# Designing a minibinder against restriction endonuclease subunit S

The target is restriction endonuclease subunit S from Planktothrix, possibly a single domain of it.

Target sequence: MSIPPEIEALIEQINRELDEIEELATEGLTIANRFLVLFENNPIFLQISYFFNSVLLYVDKARRDTQNAREQLSQDISPLIISVVIQEVGEYLSTLKGEVSEAKSRTLTYRNRLENLQ

Starting binder sequence: SKKKMTEENKEELRKLFDKVQKAKNKKELKEIRVEASKIIHENSDPEEFDEYAKIFVRLNMAKQKRLKELEEKQ

Predicted complex (target, then binder):
Amino acid sequence: MSIPPEIEALIEQINRELDEIEELATEGLTIANRFLVLFENNPIFLQISYFFNSVLLYVDKARRDTQNAREQLSQDISPLIISVVIQEVGEYLSTLKGEVSEAKSRTLTYRNRLENLQ
Amino acid sequence: SKKKMTEENKEELRKLFDKVQKAKNKKELKEIRVEASKIIHENSDPEEFDEYAKIFVRLNMAKQKRLKELEEKQ
């Protein structure tokens, strides 16, 4: 079956934000690791490094969850229940999109904290 | 519980460290990170997540070192 346009839009928005978060976290890790070479065992940079690694773990999970939701709609679904399945997947993805947006905001906060320490 | 870091899971993660050393490009390094993340999320409980997260940090450090080596070889 063809994925509804509203669902496709949610998936695209989630993946776009996950790409942005991944880039921010990867850049943050590069900077934090450079500071840890200069300031070995500094607790602030260790906390920042741990945060960005946790973000990457989250990004990877959220990509899998998004793909799994997409795959639920690619299966043969009874016409009797297809509207309910689409509704449930859409609500799940809308919730996930909100969580991803919050993760991006927190990632930006840590990125700004790191920039202010330079 | 204690079997979450089974010898099987340790060997799987050890193979990923070896793959980092043999990776030829940035795409392969990302695939290795994603596989490690999958292993962690499928095999850890909340109380043991910190132990797995420390391994993930070490893998990403090895990945960054390998990426620098690849950029220097071109």
């Amino acid at each position: 079956m063809s994925i509804p346009p509203e669902i496709e839009a949610l998936i695209e928005q989630i993946n776009r934000e996950l790409d942005e978060i991944e880039e921010l976290a990867t850049e943050g890790l590069t900077i934090a690791n450079r500071f840890l070479v200069l300031f070995e065992n500094n607790p602030i940079f260790l906390q920042i490094s741990y945060f960005f690694n946790s973000v990457l773990l989250y990004v990877d999970k959220a990509r899998r969850d998004t793909q799994n939701a997409r795959e639920q709609l690619s299966q043969d679904i009874s016409p009797l229940i297809i509207s309910v399945v689409i509704q449930e997947v859409g609500e799940y993805l809308s919730t996930l999109k909100g969580e991803v947006s919050e993760a991006k905001s927190r990632t930006l906060t840590y990125r700004n904290r790191l920039e202010n320490l330079q | 519980s204690k079997k979450k870091m089974t010898e099987e899971n340790k060997e799987e993660l050890r193979k990923l460290f070896d793959k980092v050393q043999k990776a030829k490009n940035k795409k392969e390094l990302k695939e290795i990170r994603v596989e490690a993340s999958k292993i962690i999320h499928e095999n850890s409980d909340p109380e043991e997540f910190d132990e797995y997260a420390k391994i993930f940090v070490r893998l990403n450090m090895a990945k960054q070192k390998r990426l620098k080596e690849l950029e220097e070889k071109q």

All structures and binding effects here are predicted by computation, and none comes from experiment.

## 1. Mutant E8K/M61A

With E8K in the binder's helix 1 and M61A in helix 3, the modelled interface improves. Neither position keeps a regular contact with the target before or after, so the contacts do not explain the gain. Both mutations are kept, and this mutant becomes the template, the best design so far, on which the next is built.

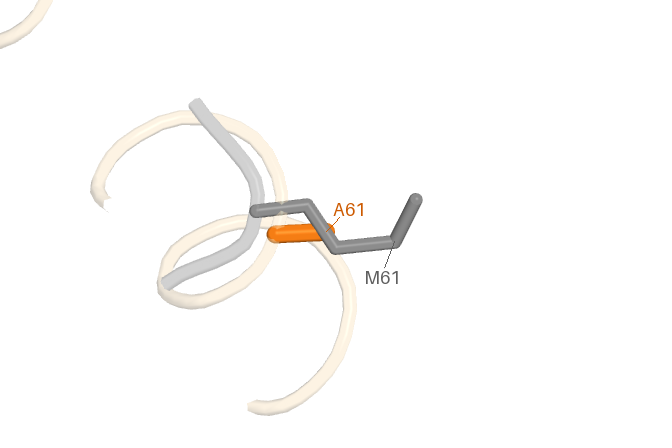
M61A, with no target residue near enough to draw; close-ups show the old side chain in gray, the new in orange and target residues in blue. Dashes in these pictures mark polar contacts in a single prediction; the text goes by what most predictions agree on, which may be fewer bonds.

## 2. Mutant F56Y

The helix 3 mutant F56Y is predicted to bind more weakly. Binder Phe56 lies against target Asn53, Leu56 and Leu57. Tyrosine adds a hydrogen bond to the backbone of target Leu57 but gives up Leu56. Meanwhile, binder Ser37 switches its hydrogen bond from target Asp60 to Arg64, and binder Arg33 comes near the like charge of target Arg63. In this template, those shifts may outweigh the new bond, and Phe56 stays.

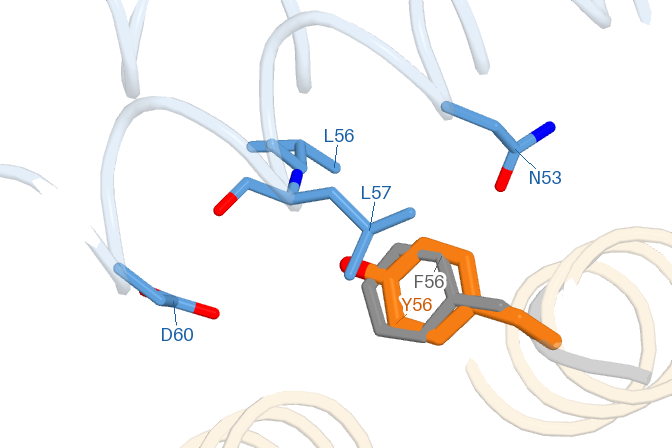
F56Y beside target Asn53, Leu56, Leu57 and Asp60.

## 3. Mutant Q64L

Q64L, in helix 3, improves the modelled interface. Binder Gln64 only grazes target Thr26, Leu29, Thr30 and Asn33, whereas leucine settles against Leu29 and Asn33. Binder Val57 also gains contact with target Tyr50. A nonpolar side chain probably covers target Leu29 better than an amide does, and Leu64 joins the template.

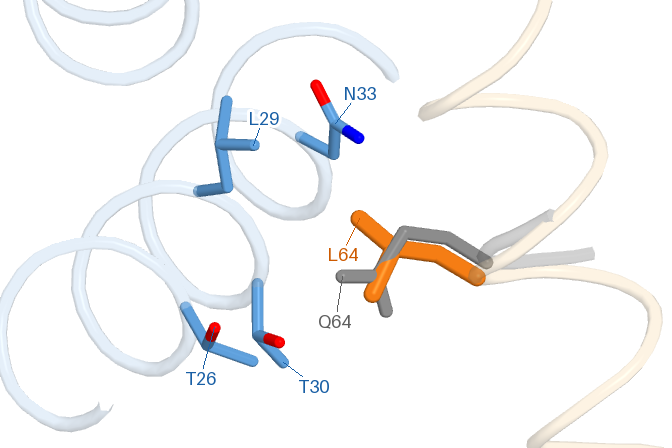
Q64L with target Thr26, Leu29, Thr30 and Asn33.

## 4. Mutant V34W/S37E/K38Y/F56W

Combining V34W, S37E and K38Y in helix 2 with F56W in helix 3 makes the modelled interface deteriorate sharply. The binder can no longer be placed reliably. In the template, Ser37 hydrogen-bonds to target Asp60, Lys38 rests on target Arg64, and Phe56 meets the target's leucines. Glutamate would face a like charge and the larger rings may crowd the site, but no one mutation can be blamed. All are discarded.

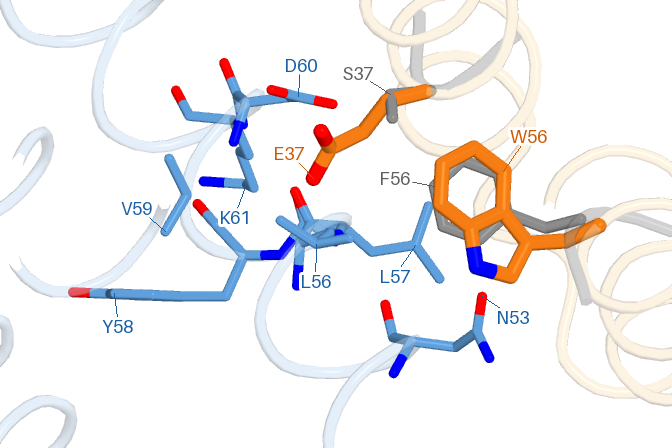
F56W and S37E, overlaid on the earlier design's pose, with target Asn53, Leu56, Leu57, Asp60 and Lys61.

## 5. Mutant R33D/V34A

The helix 2 pair R33D and V34A is predicted to bind far more weakly and is dropped. No dependable binding arrangement emerges. Binder Arg33 normally forms salt bridges with target Glu22 and Asp60, while Val34 only brushes the target. Putting a negative charge between those carboxylates is the likelier cause, though the mutations are not separated.

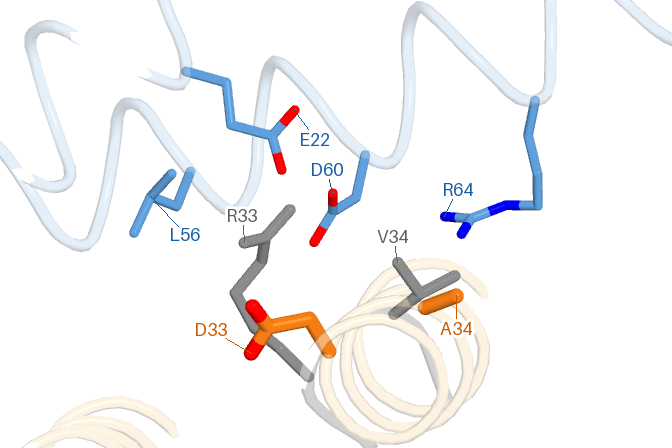
R33D and V34A, overlaid on the earlier design's pose, with target Glu22, Leu56, Asp60 and Arg64.

## 6. Mutant A53M

With A53M in helix 3, the binder is predicted to bind more tightly. Alanine makes no lasting contact here, but the long, flexible methionine reaches target Asn53 and Ser54. The added surface apparently outweighs a lost contact between binder Asn60 and target Leu29. Met53 is carried forward.

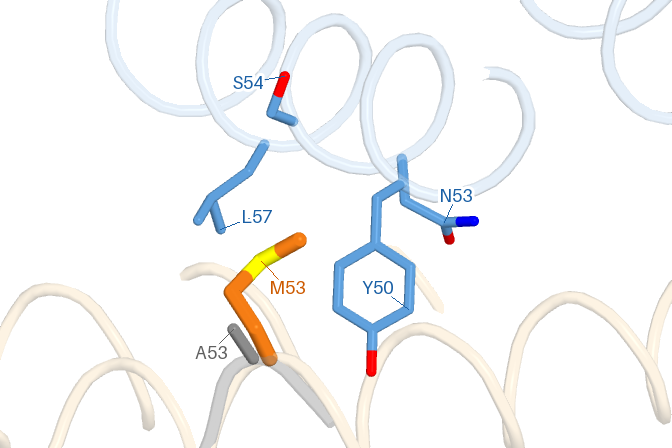
A53M near target Tyr50, Asn53, Ser54 and Leu57.

## 7. Mutant V34Y/S37R

The modelled interface deteriorates severely under V34Y and S37R, both in helix 2. The binder's position becomes uncertain. Small Ser37 sits against target Asp60 and hydrogen-bonds to it. Arginine could in principle pair with that aspartate, but it may be too bulky, as may tyrosine at binder position 34. Neither is kept.

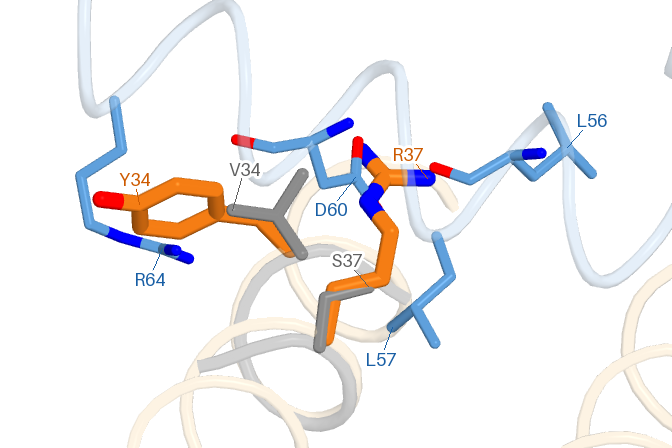
S37R and V34Y, overlaid on the earlier design's pose, with target Leu56, Leu57, Asp60 and Arg64.

## 8. Mutant R33N/V57T

R33N in helix 2 and V57T in helix 3 together give much weaker predicted binding. No trustworthy complex results. Asparagine lacks the charge and reach with which binder Arg33 links target Glu22 and Asp60, while threonine preserves the size of Val57 beside target Asn53. Suspicion falls mainly on the missing arginine, and the template stands.

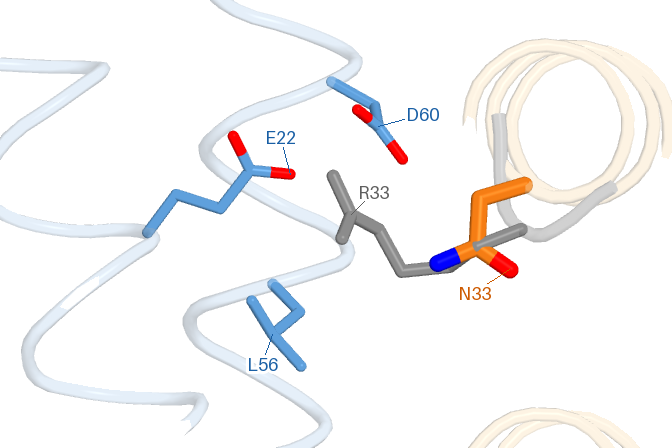
R33N with target Glu22, Leu56 and Asp60.

## 9. Mutant N60L

The single helix 3 mutation N60L is predicted to bind far more weakly. The model loses any well-defined placement. Binder Asn60 hydrogen-bonds to target Asn53, which leucine cannot do despite its similar size. This polar pairing appears to help fix the binder in position, so Asn60 remains.

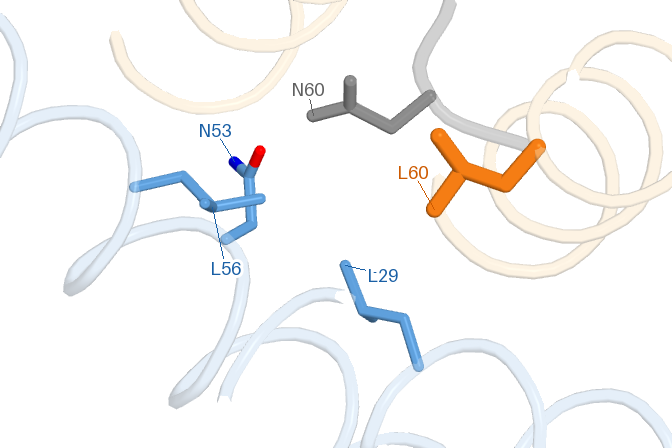
N60L among target Leu29, Asn53 and Leu56.

## 10. Mutant S37G/K54I

When S37G in helix 2 accompanies K54I in helix 3, the modelled interface deteriorates. Glycine forfeits the hydrogen bond to target Asp60 and only skims target Leu57 and Arg64, while binder Arg33 approaches the positive target Arg63. Binder position 54 stays out of contact, so losing serine is the more plausible cause. Both mutations are set aside.

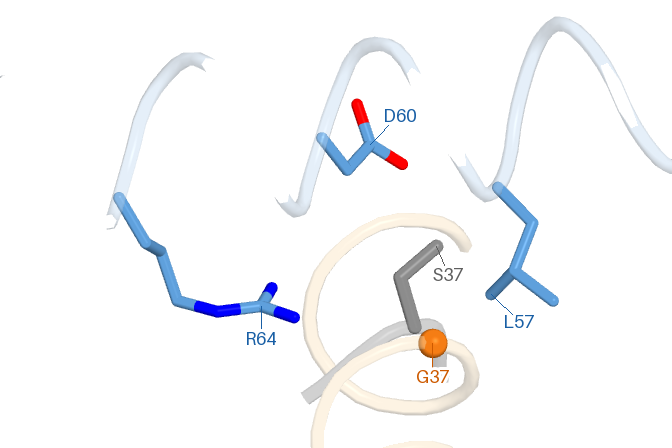
S37G with target Leu57, Asp60 and Arg64.

## 11. Mutant V57Y

Predicted binding is weaker for V57Y, in helix 3, and valine is retained. Tyrosine keeps the contact with target Asn53 and adds target Ser49, so the contacts alone do not explain the decline. The large ring may simply fit this spot poorly.

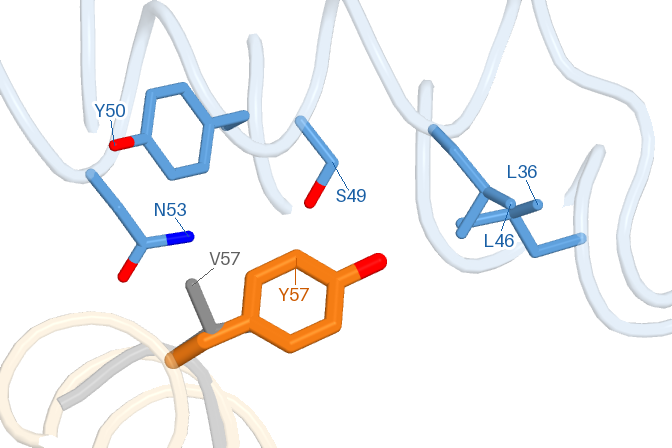
V57Y with target Leu36, Leu46, Ser49, Tyr50 and Asn53.

## 12. Mutant I40K

I40K, in helix 2, causes the modelled interface to deteriorate. Binder Ile40 lies against target Leu57, and lysine abandons that contact. Binder Ser37 also trades target Asp60 for Arg64, binder His41 loses target Lys61, and binder Arg33 nears target Arg63. A charged side chain seems ill suited to covering this leucine, so Ile40 stays.

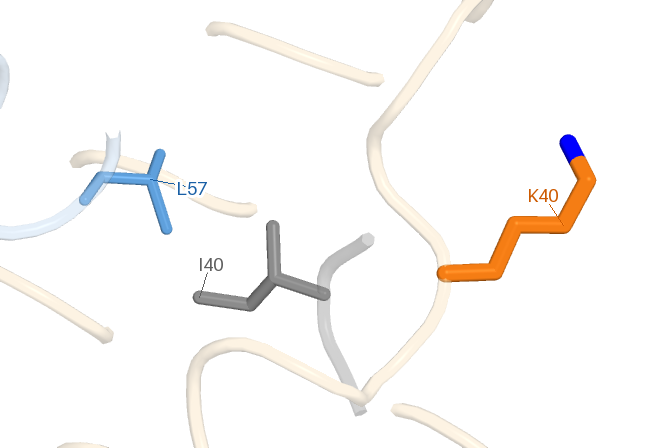
I40K beside target Leu57.

## 13. Mutant R33H/V34Y/N60H/L64Q

A mutant with R33H and V34Y in helix 2 and N60H and L64Q in helix 3 is predicted to bind much more weakly. It cannot be positioned with confidence. The mutations replace the binder's partners for target Glu22 and Asp60 (Arg33), Asn53 (Asn60) and Leu29 (Leu64). Any of these losses could contribute, as could the bulk of Tyr34, and the set is rejected.

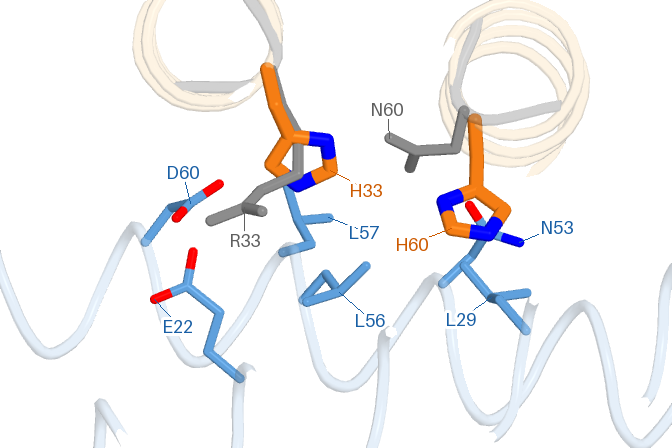
R33H and N60H, overlaid on the earlier design's pose, with target Glu22, Leu29, Asn53, Leu56, Leu57 and Asp60.

## 14. Mutant H41L/D45T/F56Y/L70I

With H41L in helix 2, D45T in the loop, and F56Y and L70I in helix 3, the modelled interface improves. Binder His41 touches target Lys61 in the template, and leucine extends this to target Leu57. Binder Tyr56 again hydrogen-bonds to the backbone of that target leucine, while Thr45 and Ile70 make no persistent contact.

Elsewhere, binder Glu42 gains a salt bridge with target Arg64 and binder Asp50 a hydrogen bond with target Tyr50, although binder Met53 loses target Ser54. F56Y was unfavorable alone in an earlier template, so it is either helped by its new surroundings or outweighed by the other mutations. All four enter the template, with none individually credited.

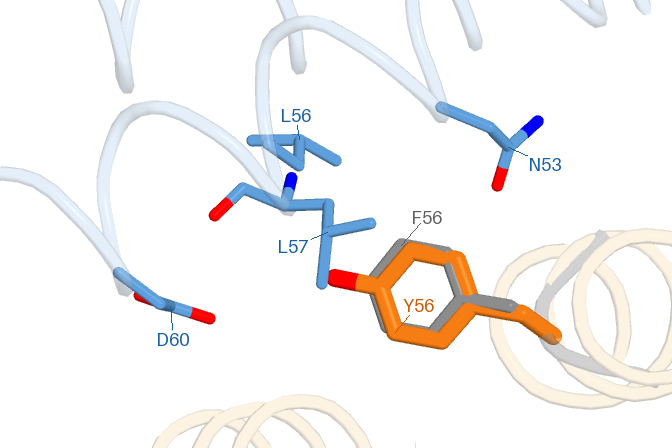
F56Y with target Asn53, Leu56, Leu57 and Asp60.

## 15. Mutant K30Q/D50M/M53K/V57N

Predicted binding falls steeply with K30Q in helix 2 and D50M, M53K and V57N in helix 3. The complex has no reliable geometry. Glutamine cannot reproduce the salt bridge from binder Lys30 to target Glu22, and methionine is a poor substitute for Asp50 in hydrogen-bonding to target Tyr50. The other mutations make the surface facing target Asn53 more polar. Their effects cannot be untangled, and none is adopted.

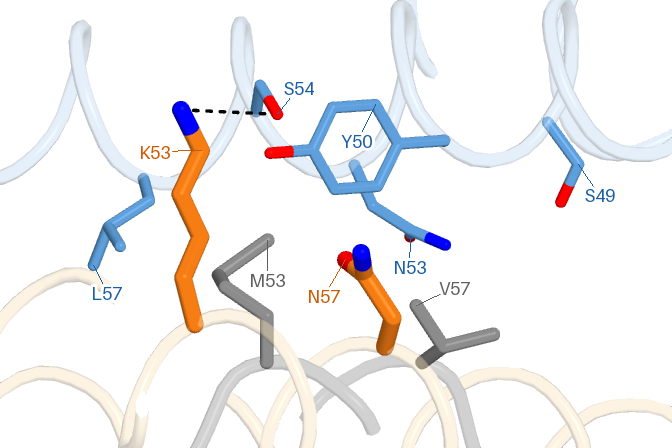
M53K and V57N with target Ser49, Tyr50, Asn53, Ser54 and Leu57.

## 16. Mutant V57G

V57G, in helix 3, leaves the modelled interface about as good as before. Glycine has only a faint contact with target Asn53, while binder Met53 regains target Ser54. Valine's contribution therefore seems modest or easily offset. With no clear gain, the template keeps it.

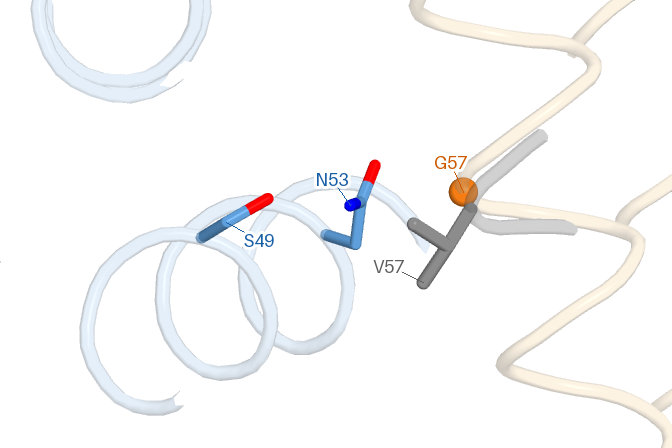
V57G near target Ser49 and Asn53.

## 17. Mutant E42D

Predicted binding is essentially unchanged by E42D, in helix 2. The shorter aspartate keeps the salt bridge to target Arg64 but lies less closely against it, and binder Leu41 picks up contact with that arginine. Charge appears to matter more than length here. Glu42 stays.

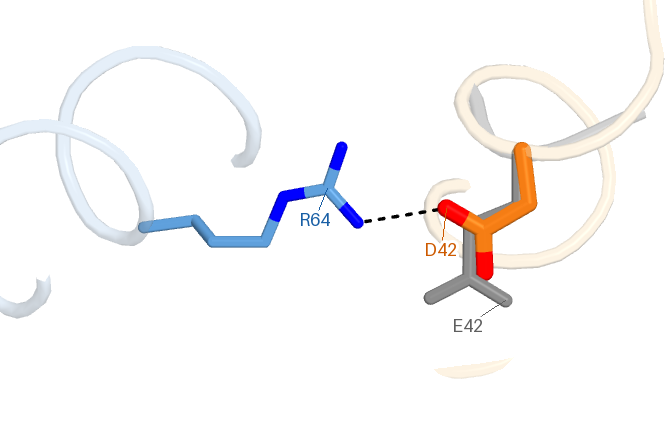
E42D beside target Arg64.

## The resulting design

The best design is mutant 14, which carries E8K, H41L, D45T, A53M, F56Y, M61A, Q64L and L70I. Its modelled interface is confidently defined and greatly improved over the start.

Final binder sequence: SKKKMTEKNKEELRKLFDKVQKAKNKKELKEIRVEASKIILENSTPEEFDEYMKIYVRLNAAKLKRLKEIEEKQ

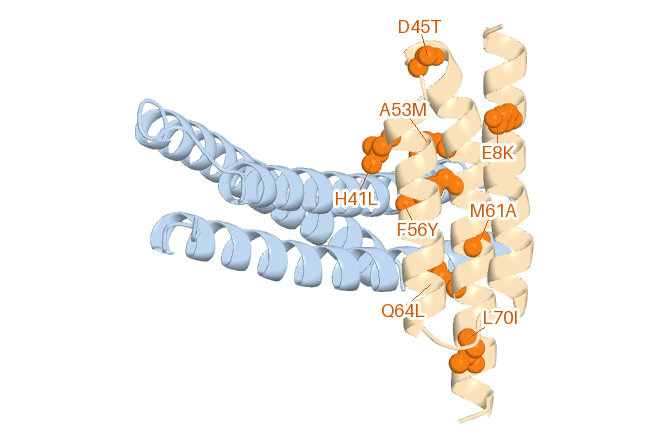
The whole complex, with the target pale blue, the binder pale orange and side chains that differ from the start as orange spheres.

## What the predictions favor

The target's acidic Glu22 and Asp60 favor long, positive side chains. Binder Arg33 bridges both and Lys30 pairs with Glu22. Every mutant replacing either fares badly, though always alongside other mutations. Small, polar binder Ser37 also suits target Asp60, while target Arg64 accepts either acidic residue at binder position 42.

Target Leu57 favors a hydrophobic cover, supplied by binder Ile40, Leu41, Phe49 and the ring at position 56, where the choice of tyrosine depends on context. Binder Leu64 covers target Leu29. Around target Tyr50 and Asn53, the predictions favor the reach of binder Met53 and the hydrogen bond from binder Asn60, with binder Asp50 adding a bond to Tyr50.

On the binder, the predictions argue against lysine at position 40, leucine at 60, tyrosine at 57 and, less directly, removing the charge at 33 or adding bulk at 34 and 37 together.